An exposed β-strand edge poses a double chemical problem: its backbone needs hydrogen-bond partners in exact register, while the greasy and charged side chains around it each need suitable company. The target here, a universal stress protein, offered such an edge, flanked by loops and helices. All structures and binding effects described here were predicted by computer, and none was measured in a laboratory.

Target sequence: MPYHHILVAVDLTEECDPVIHRARELSVSNSAKLSLVHIVEPMAMAFGGDVPMDLSQLQQQQFDQAKERLDRLITKYPELSKEYSHLTYGQPRQEIHHLAKEQECDLIVVGSHGRHGLALLLGSTANDVLHGAPCDVLAVHLVKR

Starting minibinder, 63 residues: MKRRKLEVYIEKDEDAKRIYDEDGNLLLILEKEEFDRGIDIWQDDDGNIDIVVALASRIIELN

Modelled complex:
């Protein structure tokens, strides 16, 4: 059965380009719709509730930087569009699963950047997305140079 | 780019399912909740790895 709607989750680093390329290949070969998402994680939980006043300014700056990077990424790839590209504040696993269900995606594509090469392929984020996923998950593990 | 499916060996206990390549390198660890998932691992000519963890009984084509 071919895939019909692919959701690629990216971290907006330079390493996301190969992950997007792989998702594009699958979108073309399956004639599938391609959506993209990036999740900005909240920083407040790291401070145990005792948050400095300027932390909310840092979080807003972080979100604004992510939006700028996402807009550049959309411009770089003609298959991406603002309509099918999402920037969300929250927990990656929860937001990715929610969006995949909401958009009826049948494949989630994530990058896997292991610290030790091929010895353990799933990073913590890719592993979290796998647990309870509503559809198939492809982890793209790139050989470190 | 062509991809070839890796031959894998599986070691399973009550808490974990460990997937190894032919050389004994650990590729993937699954927890109980994923034991019923299908797993395919593919490698391209540059050595990059695709790991697909699918809902059961799905046939996946990555080429």
């Amino acid at each position: 059965m071919p895939y019909h709607h692919i959701l690629v989750a990216v971290d907006l680093t330079e390493e996301c380009d190969p992950v997007i390329h792989r998702a594009r290949e699958l979108s073309v070969s399956n004639s599938a719709k391609l959506s993209l998402v990036h999740i900005v994680e909240p920083m407040a939980m790291a401070f145990g509730g005792d948050v400095p006043m300027d932390l909310s300014q840092l979080q807003q700056q972080q979100f604004d930087q992510a939006k700028e990077r996402l807009d550049r990424l959309i411009t770089k790839y003609p298959e991406l569009s603002k309509e099918y590209s999402h920037l969300t504040y929250g927990q990656p696993r929860q937001e990715i699963h929610h969006l995949a269900k909401e958009q009826e995606c049948d494949l989630i594509v994530v990058g896997s950047h292991g610290r030790h090469g091929l010895a353990l392929l799933l990073g913590s984020t890719a592993n979290d997305v796998l647990h309870g996923a509503p559809c198939d998950v492809l982890a793209v593990h790139l050989v470190k140079r | 780019m062509k991809r070839r499916k890796l031959e894998v060996y599986i070691e399973k206990d009550e808490d974990a399912k460990r997937i190894y390549d032919e050389d004994g390198n650990l590729l993937l660890i699954l927890e109980k909740e994923e034991f019923d998932r299908g797993i395919d691992i593919w490698q391209d000519d540059d050595g990059n790895i695709d790991i697909v963890v699918a809902l059961a009984s799905r046939i996946i084509e990555l080429n």

In the starting model, binder residues Ile49, Ile51 and Val53 paired backbone to backbone with target His141, Ala139 and Val137, and binder Asp50 formed a salt bridge with target Arg22. Below, residues numbered above 63 belong to the target, and lower numbers belong to the binder unless marked as the target's. Each step began from the best design so far.

Step 1 introduced p.Ile29Val/p.Leu55Lys/p.Arg58His. Ile29 had grazed Asn127, Leu55 had rested on Cys135 with its backbone bonded to Asp136, and Arg58 had lain against target Tyr3 while salt-bridging Asp136. The modelled interface improved, and all three substitutions were kept. Lys55 preserved the leucine's contacts, packed against Pro134 and hydrogen-bonded to its backbone, while Val29 and His58 made only glancing contact. A long side chain with a polar tip may suit this target loop, though its contribution was not isolated.

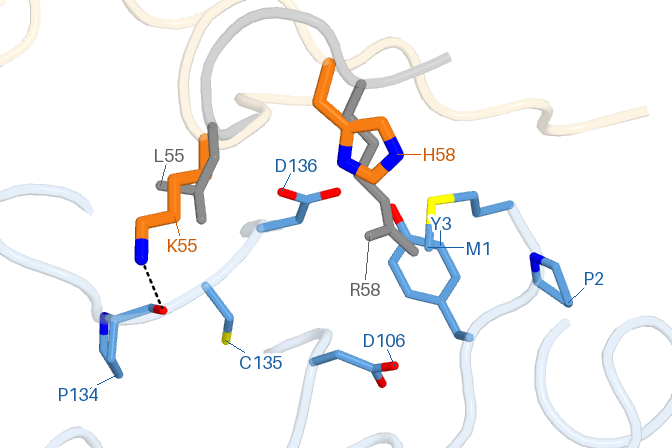
Substitutions p.Leu55Lys/p.Arg58His near target Tyr3, Pro134, Cys135 and Asp136, with old side chains gray, new ones orange and target residues blue. Only one of the repeated predictions is pictured each time, with dashes for its possible hydrogen bonds; a bond that most other predictions lack is treated as absent in the text.

Step 2 tried p.Ile49Leu/p.Val53Ile/p.Ala54Gly. Ile49 had paired with His141, Val53 had paired with Val137 and touched Leu130, and Ala54 had brushed Asp136. Predicted affinity was essentially unchanged, so the set was not adopted. Strand pairing survived, and Leu49 gained packing against His141 and Arg37 against Leu130, but Glu31 lost its packing against His131. Gains and losses may have cancelled.

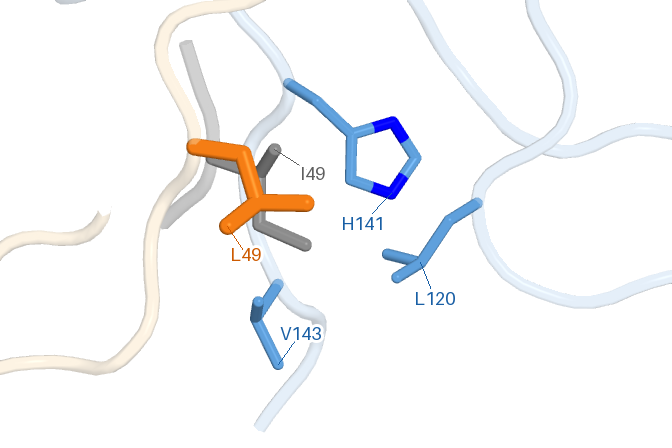
Substitution p.Ile49Leu beside target Leu120, His141 and Val143.

In step 3, p.Leu26Tyr/p.Ile60Leu altered two loop positions. Leu26 had skimmed Ala119 and Leu120, and Ile60 had nestled against target Tyr3 and Asp136. The pair was computed to be unfavorable. Neither new residue held a lasting contact, and Lys55 lost its hydrogen bond to Pro134. Even a swap between isomers moves a branch point, which may have spoiled the fit at position 60.

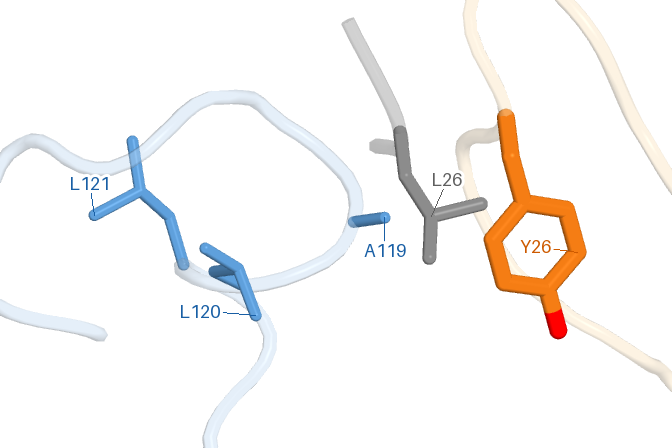
Substitution p.Leu26Tyr beside target Ala119, Leu120 and Leu121.

Step 4 combined p.Leu26Trp/p.Glu31Gln/p.Glu34Asn. Leu26 had only light contacts, whereas both glutamates had leaned on His131, with Glu31's backbone bonding to that residue and Glu34 to the Gly132 backbone. Predicted affinity was lower. All three replacements merely grazed the target, and Asn48 lost its bond to Val143, although Glu33 now engaged His131. A looser hold around His131 is a plausible cause.

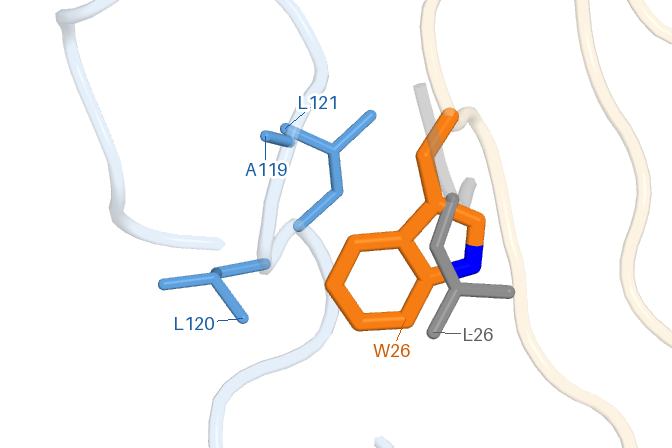
Substitution p.Leu26Trp with target Ala119, Leu120 and Leu121.

Step 5 made p.Leu27Asp/p.Ala54Ile, where Leu27 had lightly touched Leu120, Leu121 and Leu122, and Ala54 had brushed Asp136. This was predicted to be very harmful. The binder could no longer be placed reliably, so no new contacts could be read. A carboxylate among leucines would be costly to strip of water, but crowding by isoleucine could also have contributed.

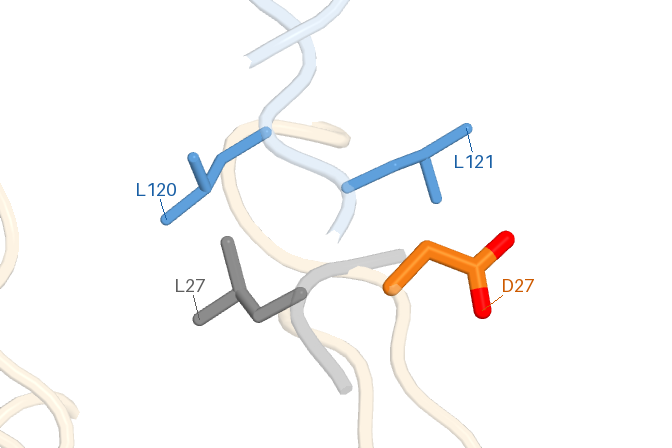
Substitution p.Leu27Asp near target Leu120 and Leu121.

Step 6, p.Leu27Ala/p.Leu28Glu, changed the same lightly engaged Leu27 and its neighbor, which had rested against Leu122. The modelled interface deteriorated sharply. Ala27 and Glu28 scarcely reached the target, and Asn48 let go of Leu142 and Val143. Shrinking one leucine and charging the other probably left a poor match for this greasy loop.

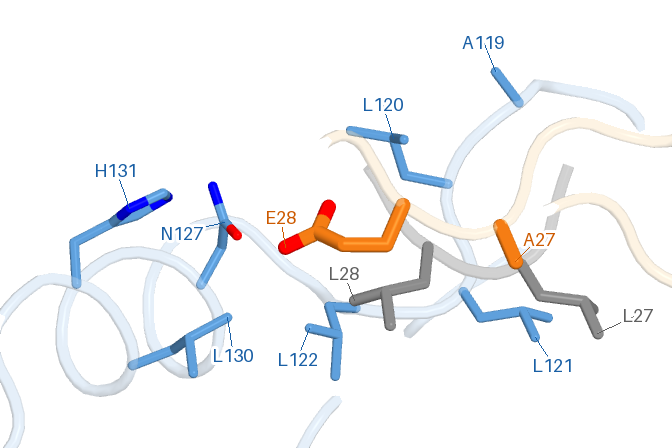
Substitutions p.Leu27Ala/p.Leu28Glu near target Leu120, Leu121, Leu122 and Leu130.

Step 7 brought p.Gly38Pro/p.Ile49Leu. Gly38 had made no persistent target contact, and Ile49 had paired with the His141 backbone. Predicted affinity was higher, and this became the best design so far. Leu49 again added packing against His141, while Arg37 exchanged a hydrogen bond to the Ala133 backbone for one to that of Leu130. Pro38 stayed off the target but may have stiffened its own loop. Since Leu49 also appeared in the neutral step 2, it cannot simply take the credit.

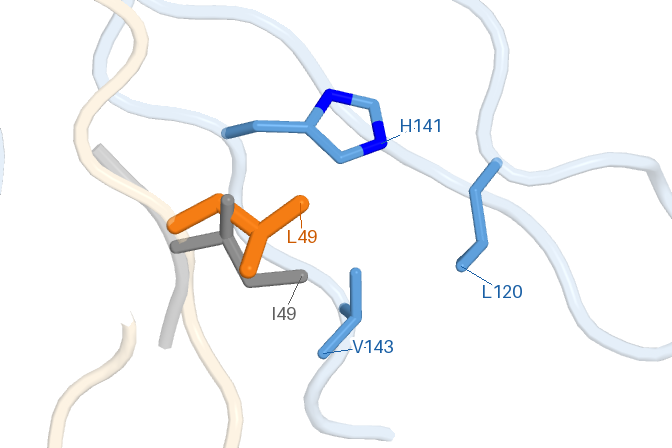
Substitution p.Ile49Leu with target Leu120, His141 and Val143.

Step 8 tested p.Arg3Tyr/p.Lys17Leu. Arg3 had formed a salt bridge with target Glu25 while pressing against the like-charged target Arg22; Lys17 had no regular partner on the target. The variant was inferior by the score. Tyr3 lay against target Arg22 and hydrogen-bonded to it, and Leu17 remained unengaged. Leu26 lost its packing against Leu121 and Glu31 its bond to His131, which may explain the result without showing which substitution was responsible.

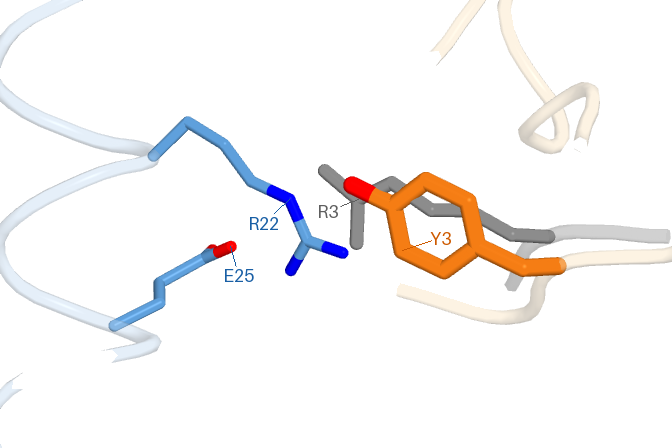
Substitution p.Arg3Tyr beside target Arg22 and Glu25.

In step 9, p.Arg3Tyr/p.Leu49Lys replaced that same arginine and the leucine lying along His141. The combination was computed to be strongly unfavorable. The binder shifted, with Lys49 touching Leu121 instead of pairing with His141, and Tyr3 only packing against target Arg22. Leu26, Leu27 and Asn48 all lost packing. A charge at position 49 plausibly unsettled this end of the paired strand.

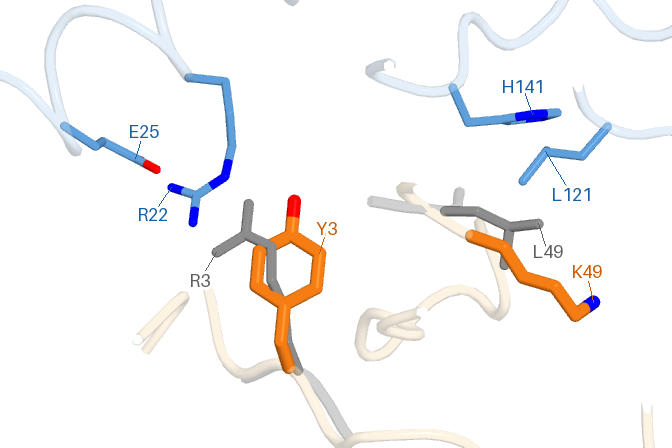
Substitutions p.Arg3Tyr/p.Leu49Lys with target Arg22, Glu25, Leu121 and His141.

Step 10 applied p.Leu28Asp/p.Lys55Pro. Leu28 had contacted Leu122, and Lys55 had covered Pro134 and Cys135 with its backbone bonded to Asp136. Predicted affinity was much lower. Pro55, which has no amide hydrogen to donate, lost that bond. Asp28 bonded to the Leu122 backbone but placed a charge against Leu121 and Leu122, while Leu26 and Leu27 lost packing. Either substitution could have been costly.

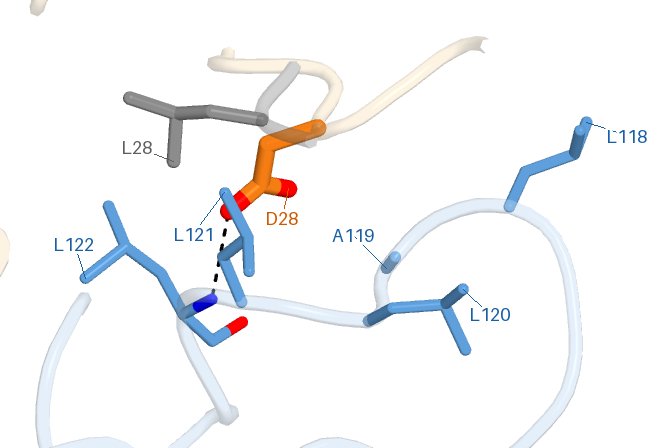
Substitution p.Leu28Asp near target Leu118 through Leu122, with the old binder superimposed on the new pose.

Step 11 joined p.Arg3Tyr/p.Glu34Asp/p.Val53Ile. Arg3 had faced target Arg22 and Glu25, Glu34 had held His131 and Gly132, and Val53 had met Leu130 and Val137. By the score, the result was far inferior. Tyr3 lacked the salt bridge, Asp34 traded packing against His131 for a hydrogen bond, and Ile53 kept valine's contacts. Leu27's packing against Leu120 and Glu31's bond to His131 disappeared, suggesting that small disturbances added up.

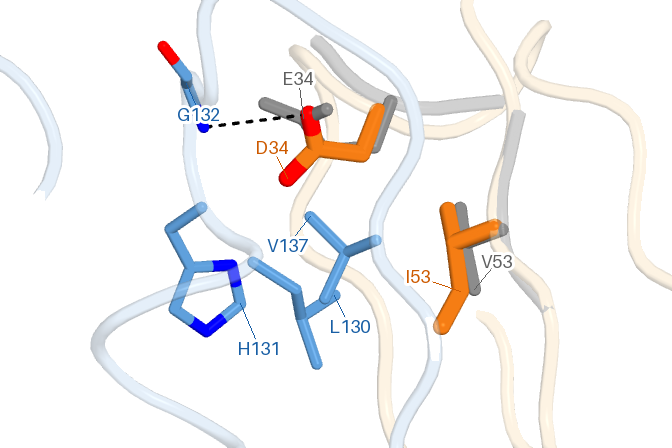
Substitutions p.Glu34Asp/p.Val53Ile near target Leu130, His131, Gly132 and Val137.

Step 12 was p.Val52Tyr/p.Lys55Leu, at residues that had rested on Leu138 and on Pro134 and Cys135, respectively. It was predicted to be harmless, but brought no clear gain and was not kept. Both replacements preserved those contacts and the backbone bond to Asp136, amid some reshuffling elsewhere. Position 52 apparently had room for a ring.

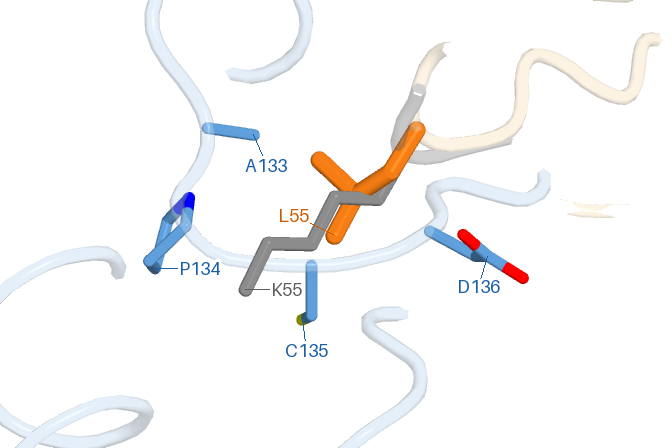
Substitution p.Lys55Leu beside target Ala133 through Asp136.

Step 13 introduced p.Asn25Phe/p.Lys55Arg. Asn25 had touched Leu120, and Lys55 had lain along Pro134 to Asp136. The modelled interface held about level, leaving the best design so far in place. Phe25 only skimmed Leu118 and Leu120, while Arg55 kept lysine's contacts and bonded to the Pro134 backbone. Arginine's similar aliphatic stem probably served the same role.

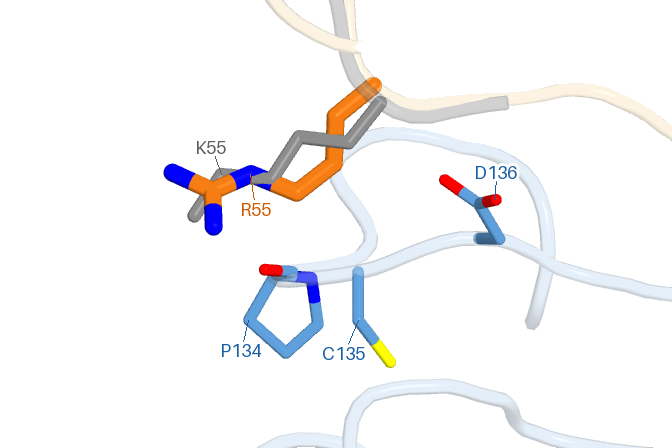
Substitution p.Lys55Arg beside target Pro134, Cys135 and Asp136.

In step 14, p.Arg3Tyr/p.Val53Ile replaced the arginine bridging to target Glu25 and the valine against Leu130. The pair was computed to be highly unfavorable. Tyr3 hydrogen-bonded to target Arg22 and Ile53 retained its strand pairing and packing, so the local contacts do not explain so large a decline. Farther away, Leu27 again lost its packing against Leu120 and Glu31 its bond to His131.

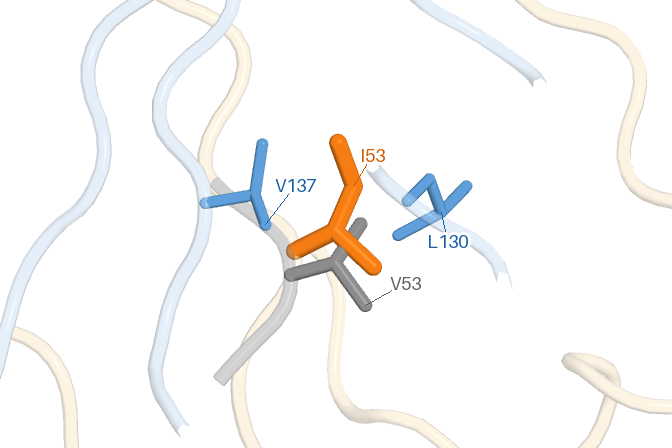
Substitution p.Val53Ile with target Leu130 and Val137.

Step 15 exchanged two arginines through p.Arg3Val/p.Arg37Asn. Arg3 had reached target Arg22 and Glu25, and Arg37 had hydrogen-bonded to the backbones of Leu130 and Cys135. The modelled interface deteriorated greatly. Neither replacement maintained contact with the target, probably because both were too short to span the gap.

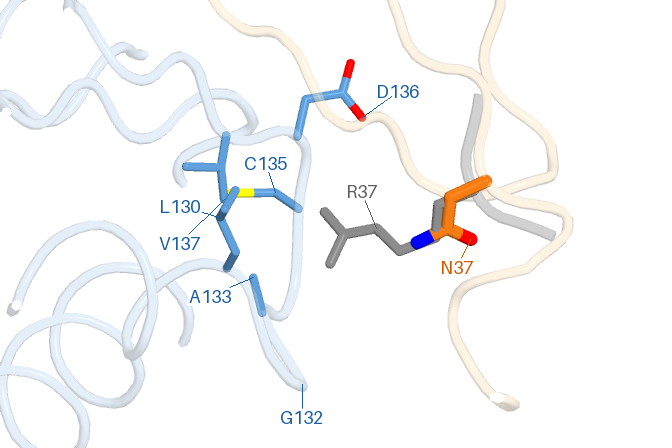
Substitution p.Arg37Asn near target Leu130, Ala133 and Cys135.

Step 16 tried p.Arg3Trp/p.Leu26Trp. Arg3 had the same partners, and Leu26 by now had both packing and a backbone bond with Leu121. Predicted affinity came out lower. Trp3 lay against target Arg22 without a polar bond; Trp26 kept the backbone bond but settled on Ala119 and Leu120. Leu27 lost its own packing against Leu120, perhaps displaced by the large ring.

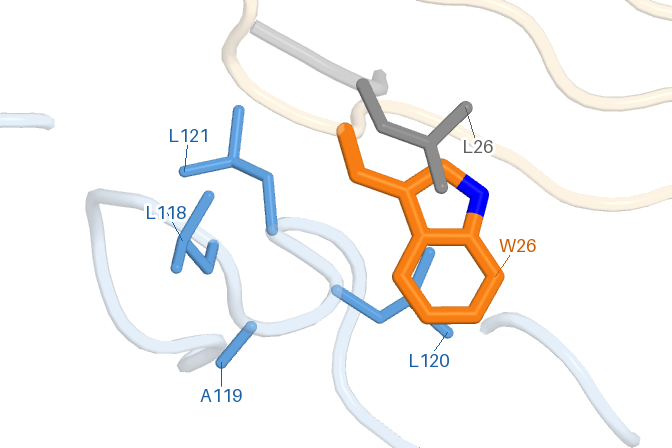
Substitution p.Leu26Trp beside target Leu118 through Leu121.

Step 17 made p.Glu34Asp/p.Val53Ile, changing the glutamate at His131 and Gly132 and the valine at Leu130. This was predicted to be harmful. The shorter Asp34 bonded to His131 but no longer to Gly132, Ile53 kept valine's contacts, and Leu26, Leu27 and Glu31 all lost interactions. Reduced reach or added bulk may have been responsible. Step 11, which differed only by also carrying Tyr3, had fared worse, suggesting that tyrosine was a burden in that setting.

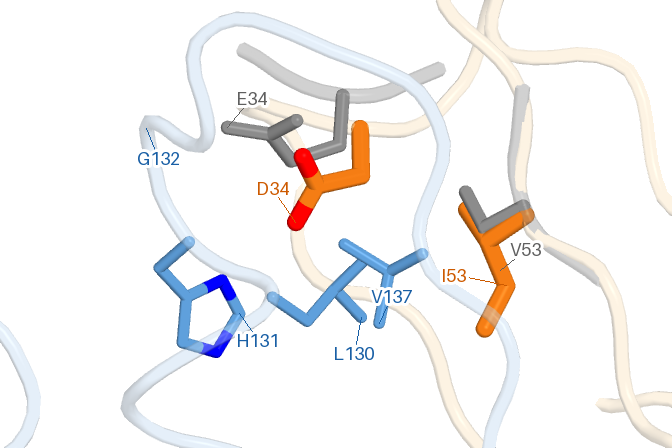
Substitutions p.Glu34Asp/p.Val53Ile with target Leu130, His131, Gly132 and Val137.

Step 18 combined p.Glu31Thr/p.Lys55Phe. Glu31 had gripped His131 through packing and a backbone bond, and Lys55 had covered Pro134 and Cys135. The design was markedly inferior by the score. Phe55 extended its packing to Ala133, but Thr31 hardly reached His131 and Arg37 lost its bond to Leu130. Extra nonpolar contact apparently could not replace those polar anchors.

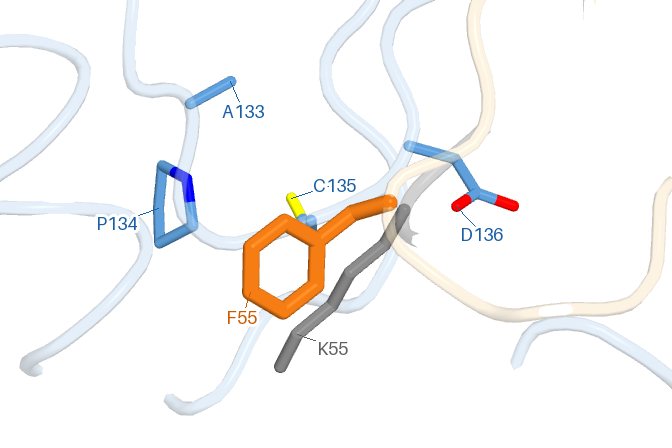
Substitution p.Lys55Phe beside target Ala133 through Asp136.

Step 19 tested p.Arg3Tyr/p.Lys12Gln. Arg3 had sat against target Arg22 and bridged to target Glu25, while Lys12 had no stable target contact. The pair was computed to be favorable and was kept. Tyr3 packed against and hydrogen-bonded to target Arg22, and Gln12 stayed off the interface. Ala54 gained packing against Asp136, and Leu62 against target Leu26 and Leu138, with nothing lost elsewhere. Relieving charge repulsion may pay only when the remaining interface holds, as it had not in earlier Tyr3 variants; an indirect benefit from Gln12 is also possible.

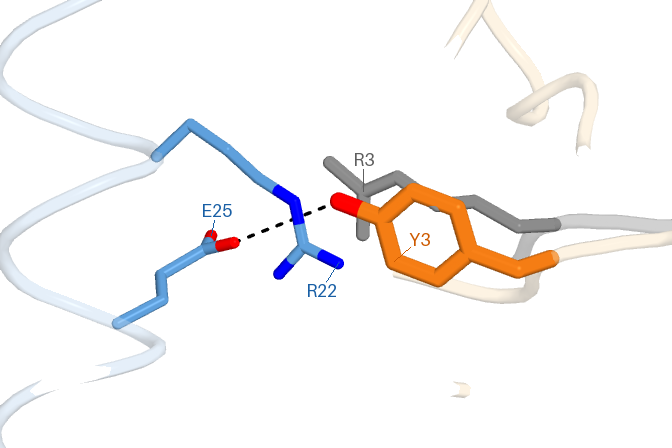
Substitution p.Arg3Tyr with target Arg22 and Glu25.

That design was the best overall, far superior to the start by the score and with a confidently predicted interface. It carried p.Arg3Tyr/p.Lys12Gln/p.Ile29Val/p.Gly38Pro/p.Ile49Leu/p.Leu55Lys/p.Arg58His.

Final sequence: MKYRKLEVYIEQDEDAKRIYDEDGNLLLVLEKEEFDRPIDIWQDDDGNLDIVVAKASHIIELN

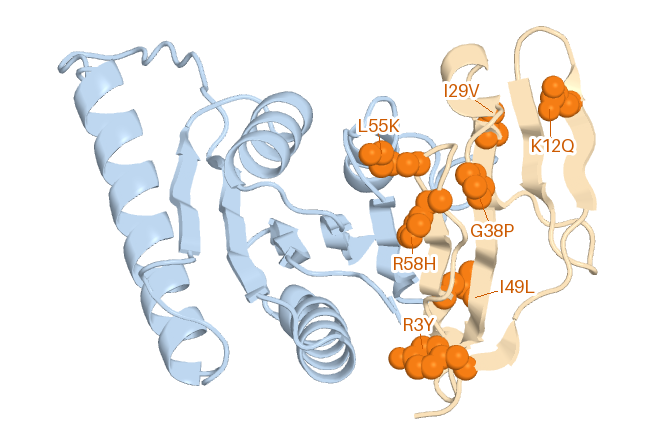
The whole final complex, with the target pale blue, the binder pale orange and side chains that differ from the start as orange spheres.

Because substitutions always came in groups, the lessons for single positions are inferences. The predictions favored a binder strand pairing with Val137, Ala139 and His141 through nonpolar Val53, Ile51 and Leu49, with acidic Asp50 facing target Arg22. They favored leucines at positions 26 to 28 beside the target's leucine-rich loop, and the long polar side chains of Glu31, Glu34 and Arg37 around Leu130 to Cys135. Position 55 accepted lysine, arginine or leucine, each combining aliphatic packing with a backbone bond to Asp136. Tyrosine at position 3 suited target Arg22 only in the variant that preserved the other contacts.

The predictions disfavored combinations that put acids at 27 or 28, large rings at 26, lysine at 49, proline or phenylalanine at 55, or shorter side chains at 31, 34 or 37, and isoleucine at 53 never accompanied a gain.